Engineer: The binder covers a mostly helical surface, with flanking loops, on an Actinomycetes protein containing a putative MazG NTP pyrophosphohydrolase catalytic core domain.

The target sequence is: MTSDAARDLVAISAWLDAHNGTRDPEAITWARIAKVSEEHGEAVAAFIGATGQNPRKGVTHTLDDVVDELLDVAVTALGAVEHLRGNRGEALDLLAAKIARVADRTRHAPAVSPTAHPTAPTP

The starting minibinder, 87 residues long, is: SEEKRKEKKQIIDAVRELGAAIKEARKNGVSEEELDKFFEKLVKGLDPEVRARLKFFFEHLKTISKYVPPEKFNLFLKALLDEIEND

A model of the two together, with the target as the first chain:
Amino acid sequence: MTSDAARDLVAISAWLDAHNGTRDPEAITWARIAKVSEEHGEAVAAFIGATGQNPRKGVTHTLDDVVDELLDVAVTALGAVEHLRGNRGEALDLLAAKIARVADRTRHAPAVSPTAHPTAPTP
Amino acid sequence: SEEKRKEKKQIIDAVRELGAAIKEARKNGVSEEELDKFFEKLVKGLDPEVRARLKFFFEHLKTISKYVPPEKFNLFLKALLDEIEND
């Protein structure tokens, strides 16, 4: 994660805080959390479009569009973390620590059936 | 883009209507079943991907609304609409 991305996340969160019509911390926290749900719905819609599930429209999206919407989920969630931490630029360091913990958990997880393990990972 | 702007307007309109319906249900004790029927009427005729997007959002709004203090619900909706509009 670059220092530019950390600065940009702070700027996004601070901008939303400055332009929010309320200063009630609990209401803002609920709204930041709810916004993640909205972005998740956009990712679902993008994959519906990528798989052509709307017979009227057919295929309207690509997997790159799905990736983009999932990254919007991530940016929105990290912006919420910045808000909860006072916009001090901590979100990416916290994310890095979280990723390390998850990776460590998967290395120490009980063995899964070998048939569930990918035999040819895609680059 | 034009498509992103149209999608943003759809969600803003939905948040306003769903928020008002949830607020009324909390005030009058309307069942979740009646809220669900309101939602189905709201999305009738919309494309499947729009219905799916709004369904996920509606389910989460219903859940969140159970825990938002009544006196803060309007502030919550305003903050959410502002964040969607300014995104």

Analyst: The binder's third and fourth helices make most of the contact. Every structure and binding outcome here is computed, with nothing measured.

Engineer: Binder Phe56 rests on target His40 and Val44, and Phe57 on Ala34, Ser37 and Glu38. What do F56A and F57Y do?

Analyst: The predicted effect is strongly negative. Ala56 hardly reaches the target, Tyr57 hydrogen-bonds to the backbone of target Glu38, and the pose shifts. Lost packing at 56 may contribute, but the mutations are not separated.

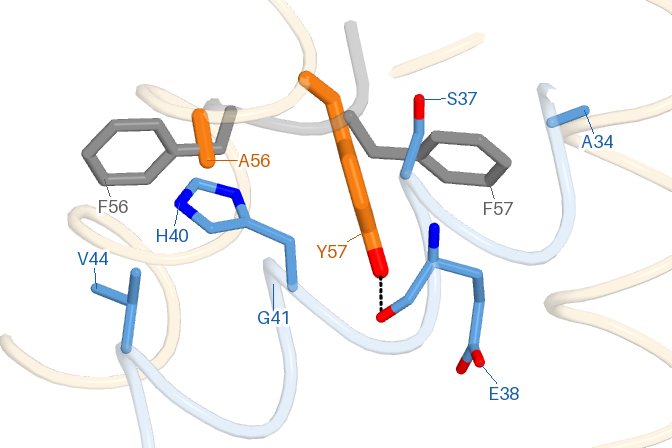
F56A and F57Y near target Ser37, Glu38, His40 and Val44, with old side chains gray, new ones orange and target residues blue. Only one of the repeated predictions is pictured each time, with dashes for its possible hydrogen bonds; a bond that most other predictions lack is treated as absent in the text.

Engineer: What about F56M with A79N, where binder Ala79 only grazes the target around Asn20 and Ala31?

Analyst: The pair has a negative predicted effect. Asn79 hydrogen-bonds to target Asn20, but Met56 keeps only His40. Losing Val44 may outweigh the new bond.

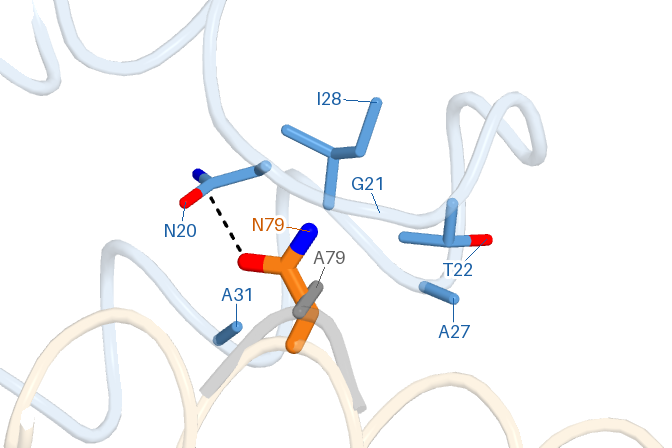
A79N beside target Asn20, Thr22 and Ala31.

Engineer: Binder Leu75 touches target Asp24, while Phe76 lies against Ala27, Trp30, Ala31 and Ala34. How do L75P and F76Y fare?

Analyst: Their predicted effect is large and negative, with no reliable placement for the binder. Proline could disrupt the fourth helix, or tyrosine's hydroxyl could be unwelcome on that nonpolar patch.

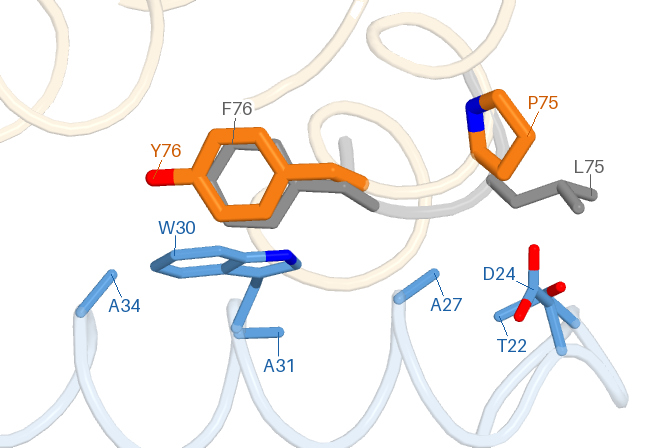
L75P and F76Y by target Asp24, Ala27, Trp30 and Ala34.

Engineer: Binder His60 packs against target Ser37 and hydrogen-bonds to it. And H60T?

Analyst: The predicted effect is positive, making this the current lead. Thr60 keeps the bond and adds packing on target Ala34. Its compact shape probably fits closer to the helix, offering both a hydroxyl and a methyl group.

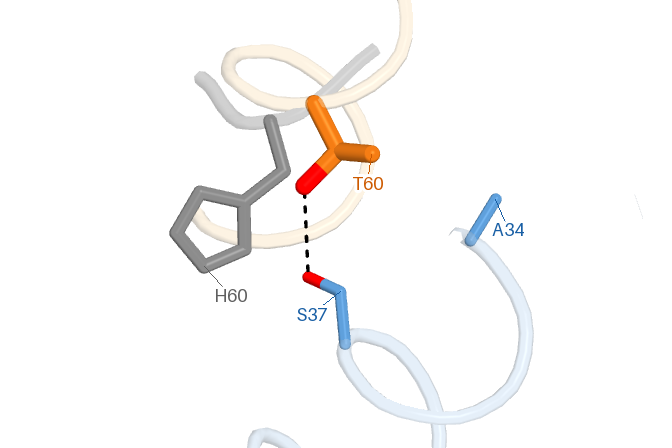
H60T beside target Ala34 and Ser37.

Engineer: Binder Glu83 touches target Leu16 and Ala31 and forms a salt bridge with Arg32. What happens with E83K?

Analyst: Against the current lead, the predicted effect is sharply negative, and no dependable pose emerges. A positive charge near target Arg32 and Lys35 likely turns attraction into repulsion.

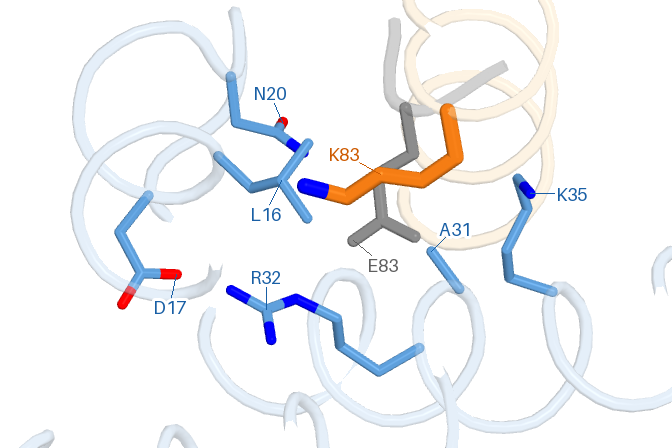
E83K, overlaid on the earlier design's pose, near target Leu16, Arg32 and Lys35.

Engineer: Consider K8R with A79E. Binder Lys8 has no lasting target contact, and Ala79 now hydrogen-bonds through its backbone to target Asn20.

Analyst: This design becomes the current lead, with a positive predicted effect. Glu79 packs against target Asn20 and Ala31 and bonds to the Gly21 backbone, while Arg8 stays unengaged. Glutamate's reach is a plausible reason, though neither mutation appears alone.

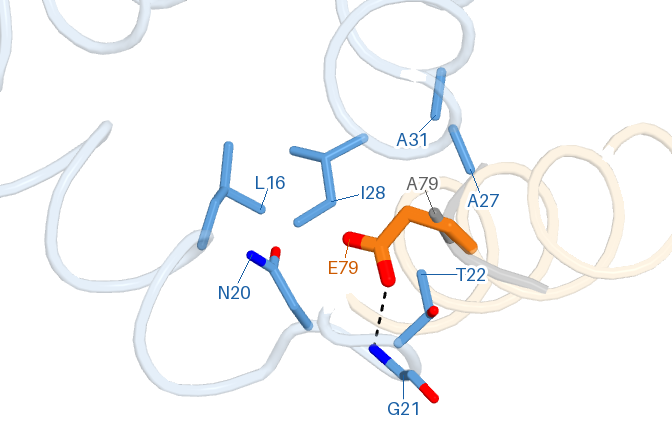
A79E among target Asn20, Gly21 and Ala31.

Engineer: What of L75E with E83A? Binder Leu75 now touches target Thr22 and Asp24, and Glu83 meets Leu16 and Arg32.

Analyst: Here the predicted effect is strongly negative. Glu75 hydrogen-bonds to target Thr22, but Ala83 touches only Lys35. Losing Leu16 and Arg32 could be costly, as could placing an acid near Asp24.

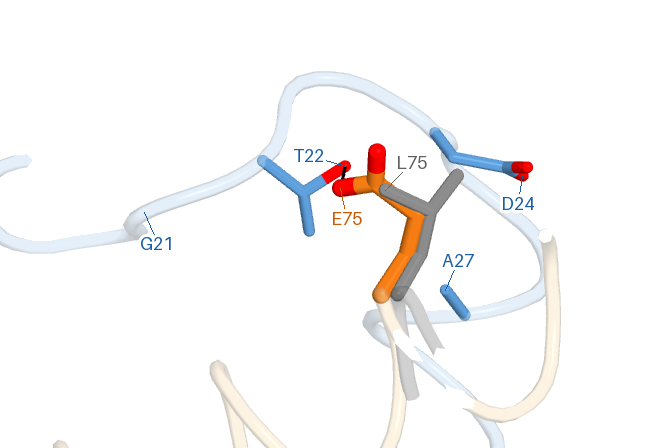
L75E near target Thr22 and Asp24.

Engineer: How about I22V, V30I and R53Q? Binder Ile22 and Val30 make no stable target contact. Arg53 forms salt bridges with target Glu38 and Glu42 and packs against Gly41, Glu42 and Ala45.

Analyst: Together they have a positive predicted effect, and all three enter the current lead. Gln53 still touches target Gly41 and Glu42, Val22 and Ile30 remain off the interface, and binder Glu7 gains a salt bridge to target Lys57. The contacts don't clearly explain the gain, since Arg53's bridges are lost.

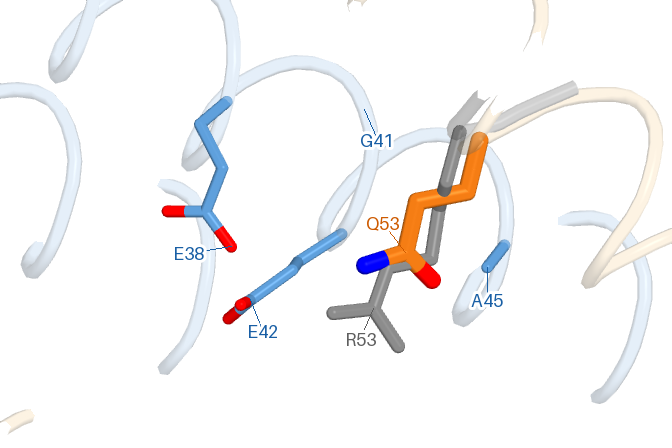
R53Q beside target Glu38, Gly41, Glu42 and Ala45.

Engineer: Binder Tyr67 leans on target Trp30, and Glu83 touches Leu16 and Lys35 while pairing with Arg32. What do Y67K and E83M bring?

Analyst: The predicted effect is neutral, so the current lead stands. Lys67 still touches target Trp30, and Met83 packs against Leu16, Ala31, Arg32 and Lys35. That packing may compensate for the missing salt bridge.

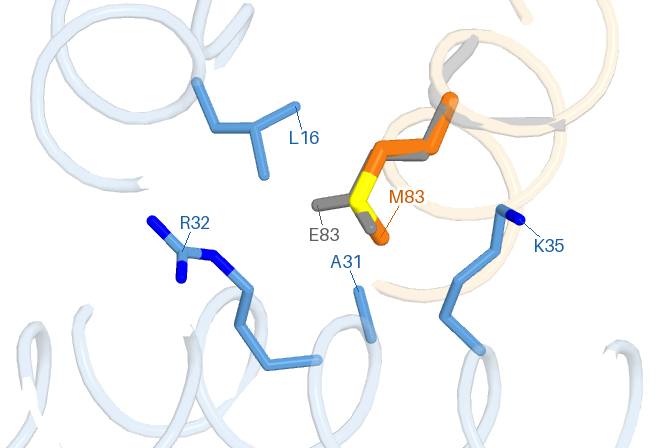
E83M among target Leu16, Ala31, Arg32 and Lys35.

Engineer: And F57M, L75A and I84M? Binder Phe57 now just brushes target Glu38, Leu75 touches Thr22 and Asp24, and Ile84 touches Lys35 and Glu38.

Analyst: They have a negligible predicted effect and are not kept. Met57 packs against target Ser37 and Glu38, Ala75 retains Thr22, and Met84 keeps the same partners. These positions seem to allow some variation among nonpolar residues.

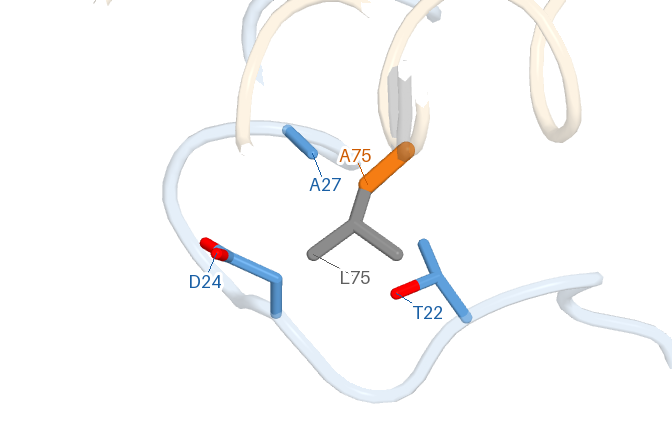
L75A near target Thr22, Asp24 and Ala27.

Engineer: Take E49N, F76L and E79G. Binder Glu49 packs against target Ala45, Ile48 and Asn54, hydrogen-bonds to Asn54 and pairs with Lys57. Phe76 covers the patch around target Trp30, and Glu79 meets Asn20, Gly21 and Ala31.

Analyst: A large negative effect is predicted, and the binder's placement becomes uncertain. Removing a charge pair, shrinking an aromatic residue and putting glycine in a helix could each contribute.

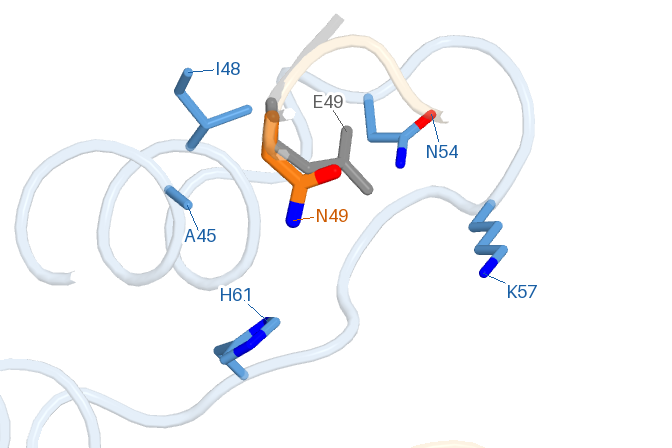
E49N near target Ala45, Ile48, Asn54 and Lys57.

Engineer: What if L75A accompanies E83M, replacing Leu75 by target Thr22 and Asp24, and Glu83 by Leu16, Arg32 and Lys35?

Analyst: The predicted effect is neutral again, leaving the current lead in place. Ala75 only skims target Ala27, while Met83 packs against Leu16, Ala31, Arg32 and Lys35. This suggests that a long side chain at 83 can manage without negative charge.

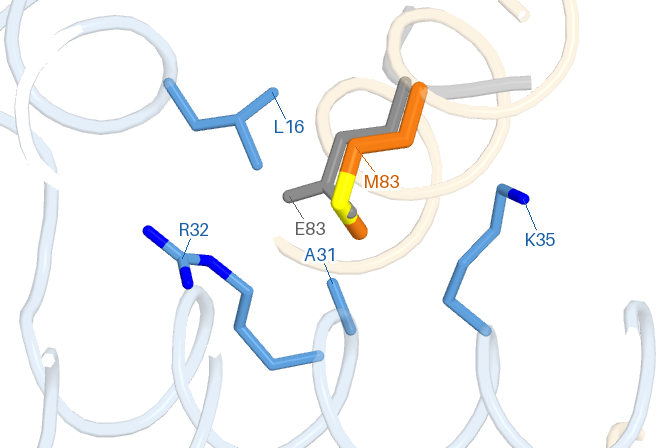
E83M with target Leu16, Ala31, Arg32 and Lys35.

Engineer: What about E49L alone, where binder Glu49 combines packing with bonds to target Asn54 and Lys57?

Analyst: Its predicted effect is strongly negative. Leu49 still packs against target Ala45, Ile48 and Asn54 but makes neither polar bond. Salt bridges from binder Glu7 to target Lys57 and binder Asp47 to target Arg56 also disappear. The carboxylate probably helps organize a network along this basic loop.

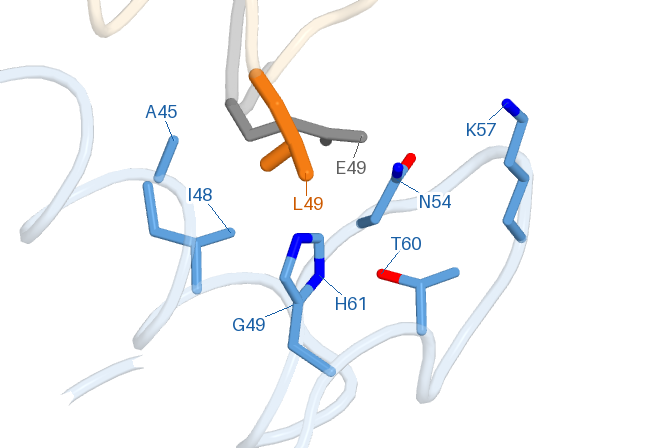
E49L beside target Ala45, Ile48, Asn54 and Lys57.

Engineer: How do E7Q, L75S and E83D fare? Binder Glu7 pairs with target Lys57, Leu75 touches Thr22 and Asp24, and Glu83 reaches Leu16, Arg32 and Lys35.

Analyst: For this trio the predicted effect is heavily negative. Gln7 hydrogen-bonds to target Lys57, Ser75 makes little contact, and Asp83 touches only Lys35. Like alanine, aspartate may be too short to reach Leu16 and Arg32, though the other mutations could share the blame.

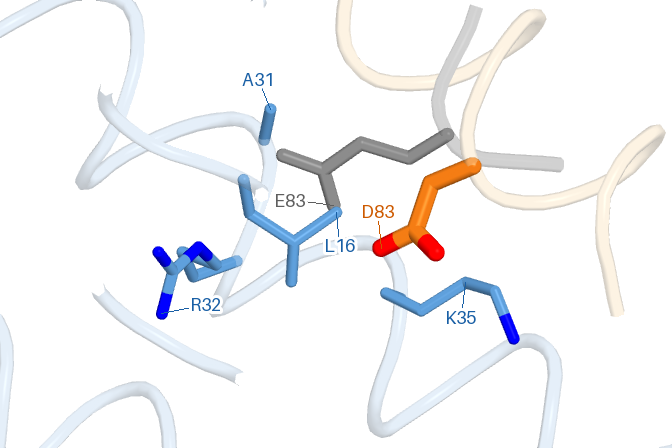
E83D near target Leu16, Arg32 and Lys35.

Engineer: And F56I with L75A, where binder Phe56 covers target His40 and Val44, and Leu75 meets Thr22 and Asp24?

Analyst: The predicted effect is close to nil, and neither is carried forward. Ile56 packs against target Gly41 and Val44, while Ala75 hardly makes contact. Unlike alanine or methionine at 56, isoleucine keeps Val44, which may matter more than having a ring.

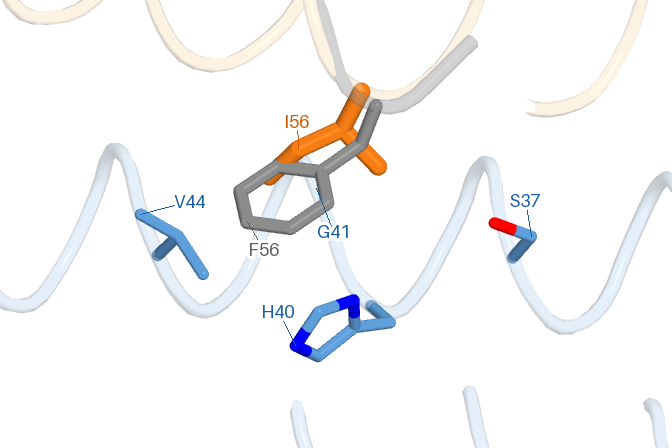
F56I beside target His40, Gly41 and Val44.

Engineer: What about Q53S, F56H and E79K? Binder Gln53 touches target Gly41 and Glu42, Phe56 touches His40 and Val44, and Glu79 meets Asn20, Gly21 and Ala31.

Analyst: The predicted effect is severely negative, leaving no trustworthy pose. Serine's short reach, histidine's polarity beside target Val44 and the charge reversal at 79 are all possible causes.

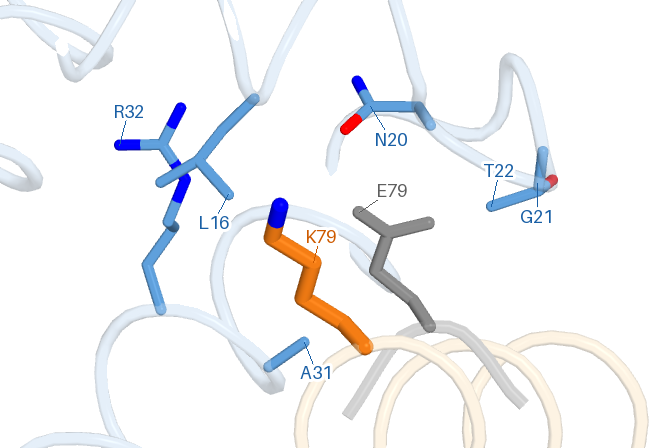
E79K, overlaid on the earlier design's pose, near target Asn20, Gly21 and Ala31.

Engineer: Which design is best overall?

Analyst: The current lead, carrying K8R, I22V, V30I, R53Q, H60T and A79E. Its interface is modelled with confidence, and the predicted effect relative to the start is strongly positive.

Its sequence is: SEEKRKERKQIIDAVRELGAAVKEARKNGISEEELDKFFEKLVKGLDPEVRAQLKFFFETLKTISKYVPPEKFNLFLKELLDEIEND

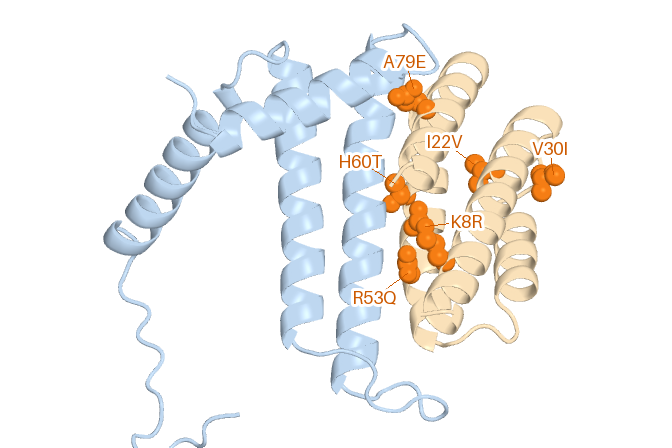
The final complex, with the target pale blue, the binder pale orange and side chains that differ from the start as orange spheres.

Engineer: So what does this target want from a binder?

Analyst: The predictions favor nonpolar packing in the middle and acids toward the ends. Binder Phe76 covers the patch around target Trp30, position 56 seems to need a hydrophobic side chain reaching Val44, and compact Thr60 suits Ala34 and Ser37. Binder Glu49, supported by Asp47 and Glu7, engages the target loop from Asn54 to Lys57. At the other end, binder Glu79 meets target Asn20 and Gly21, and position 83 favors glutamate or methionine, long enough to reach Leu16 and Arg32.

The clearest things to avoid are lysine at binder position 83 and leucine in place of Glu49. Evidence from combined mutations also argues against short residues at 83, small or polar ones at 56, replacing Phe76, and proline or glycine at 75 and 79 respectively.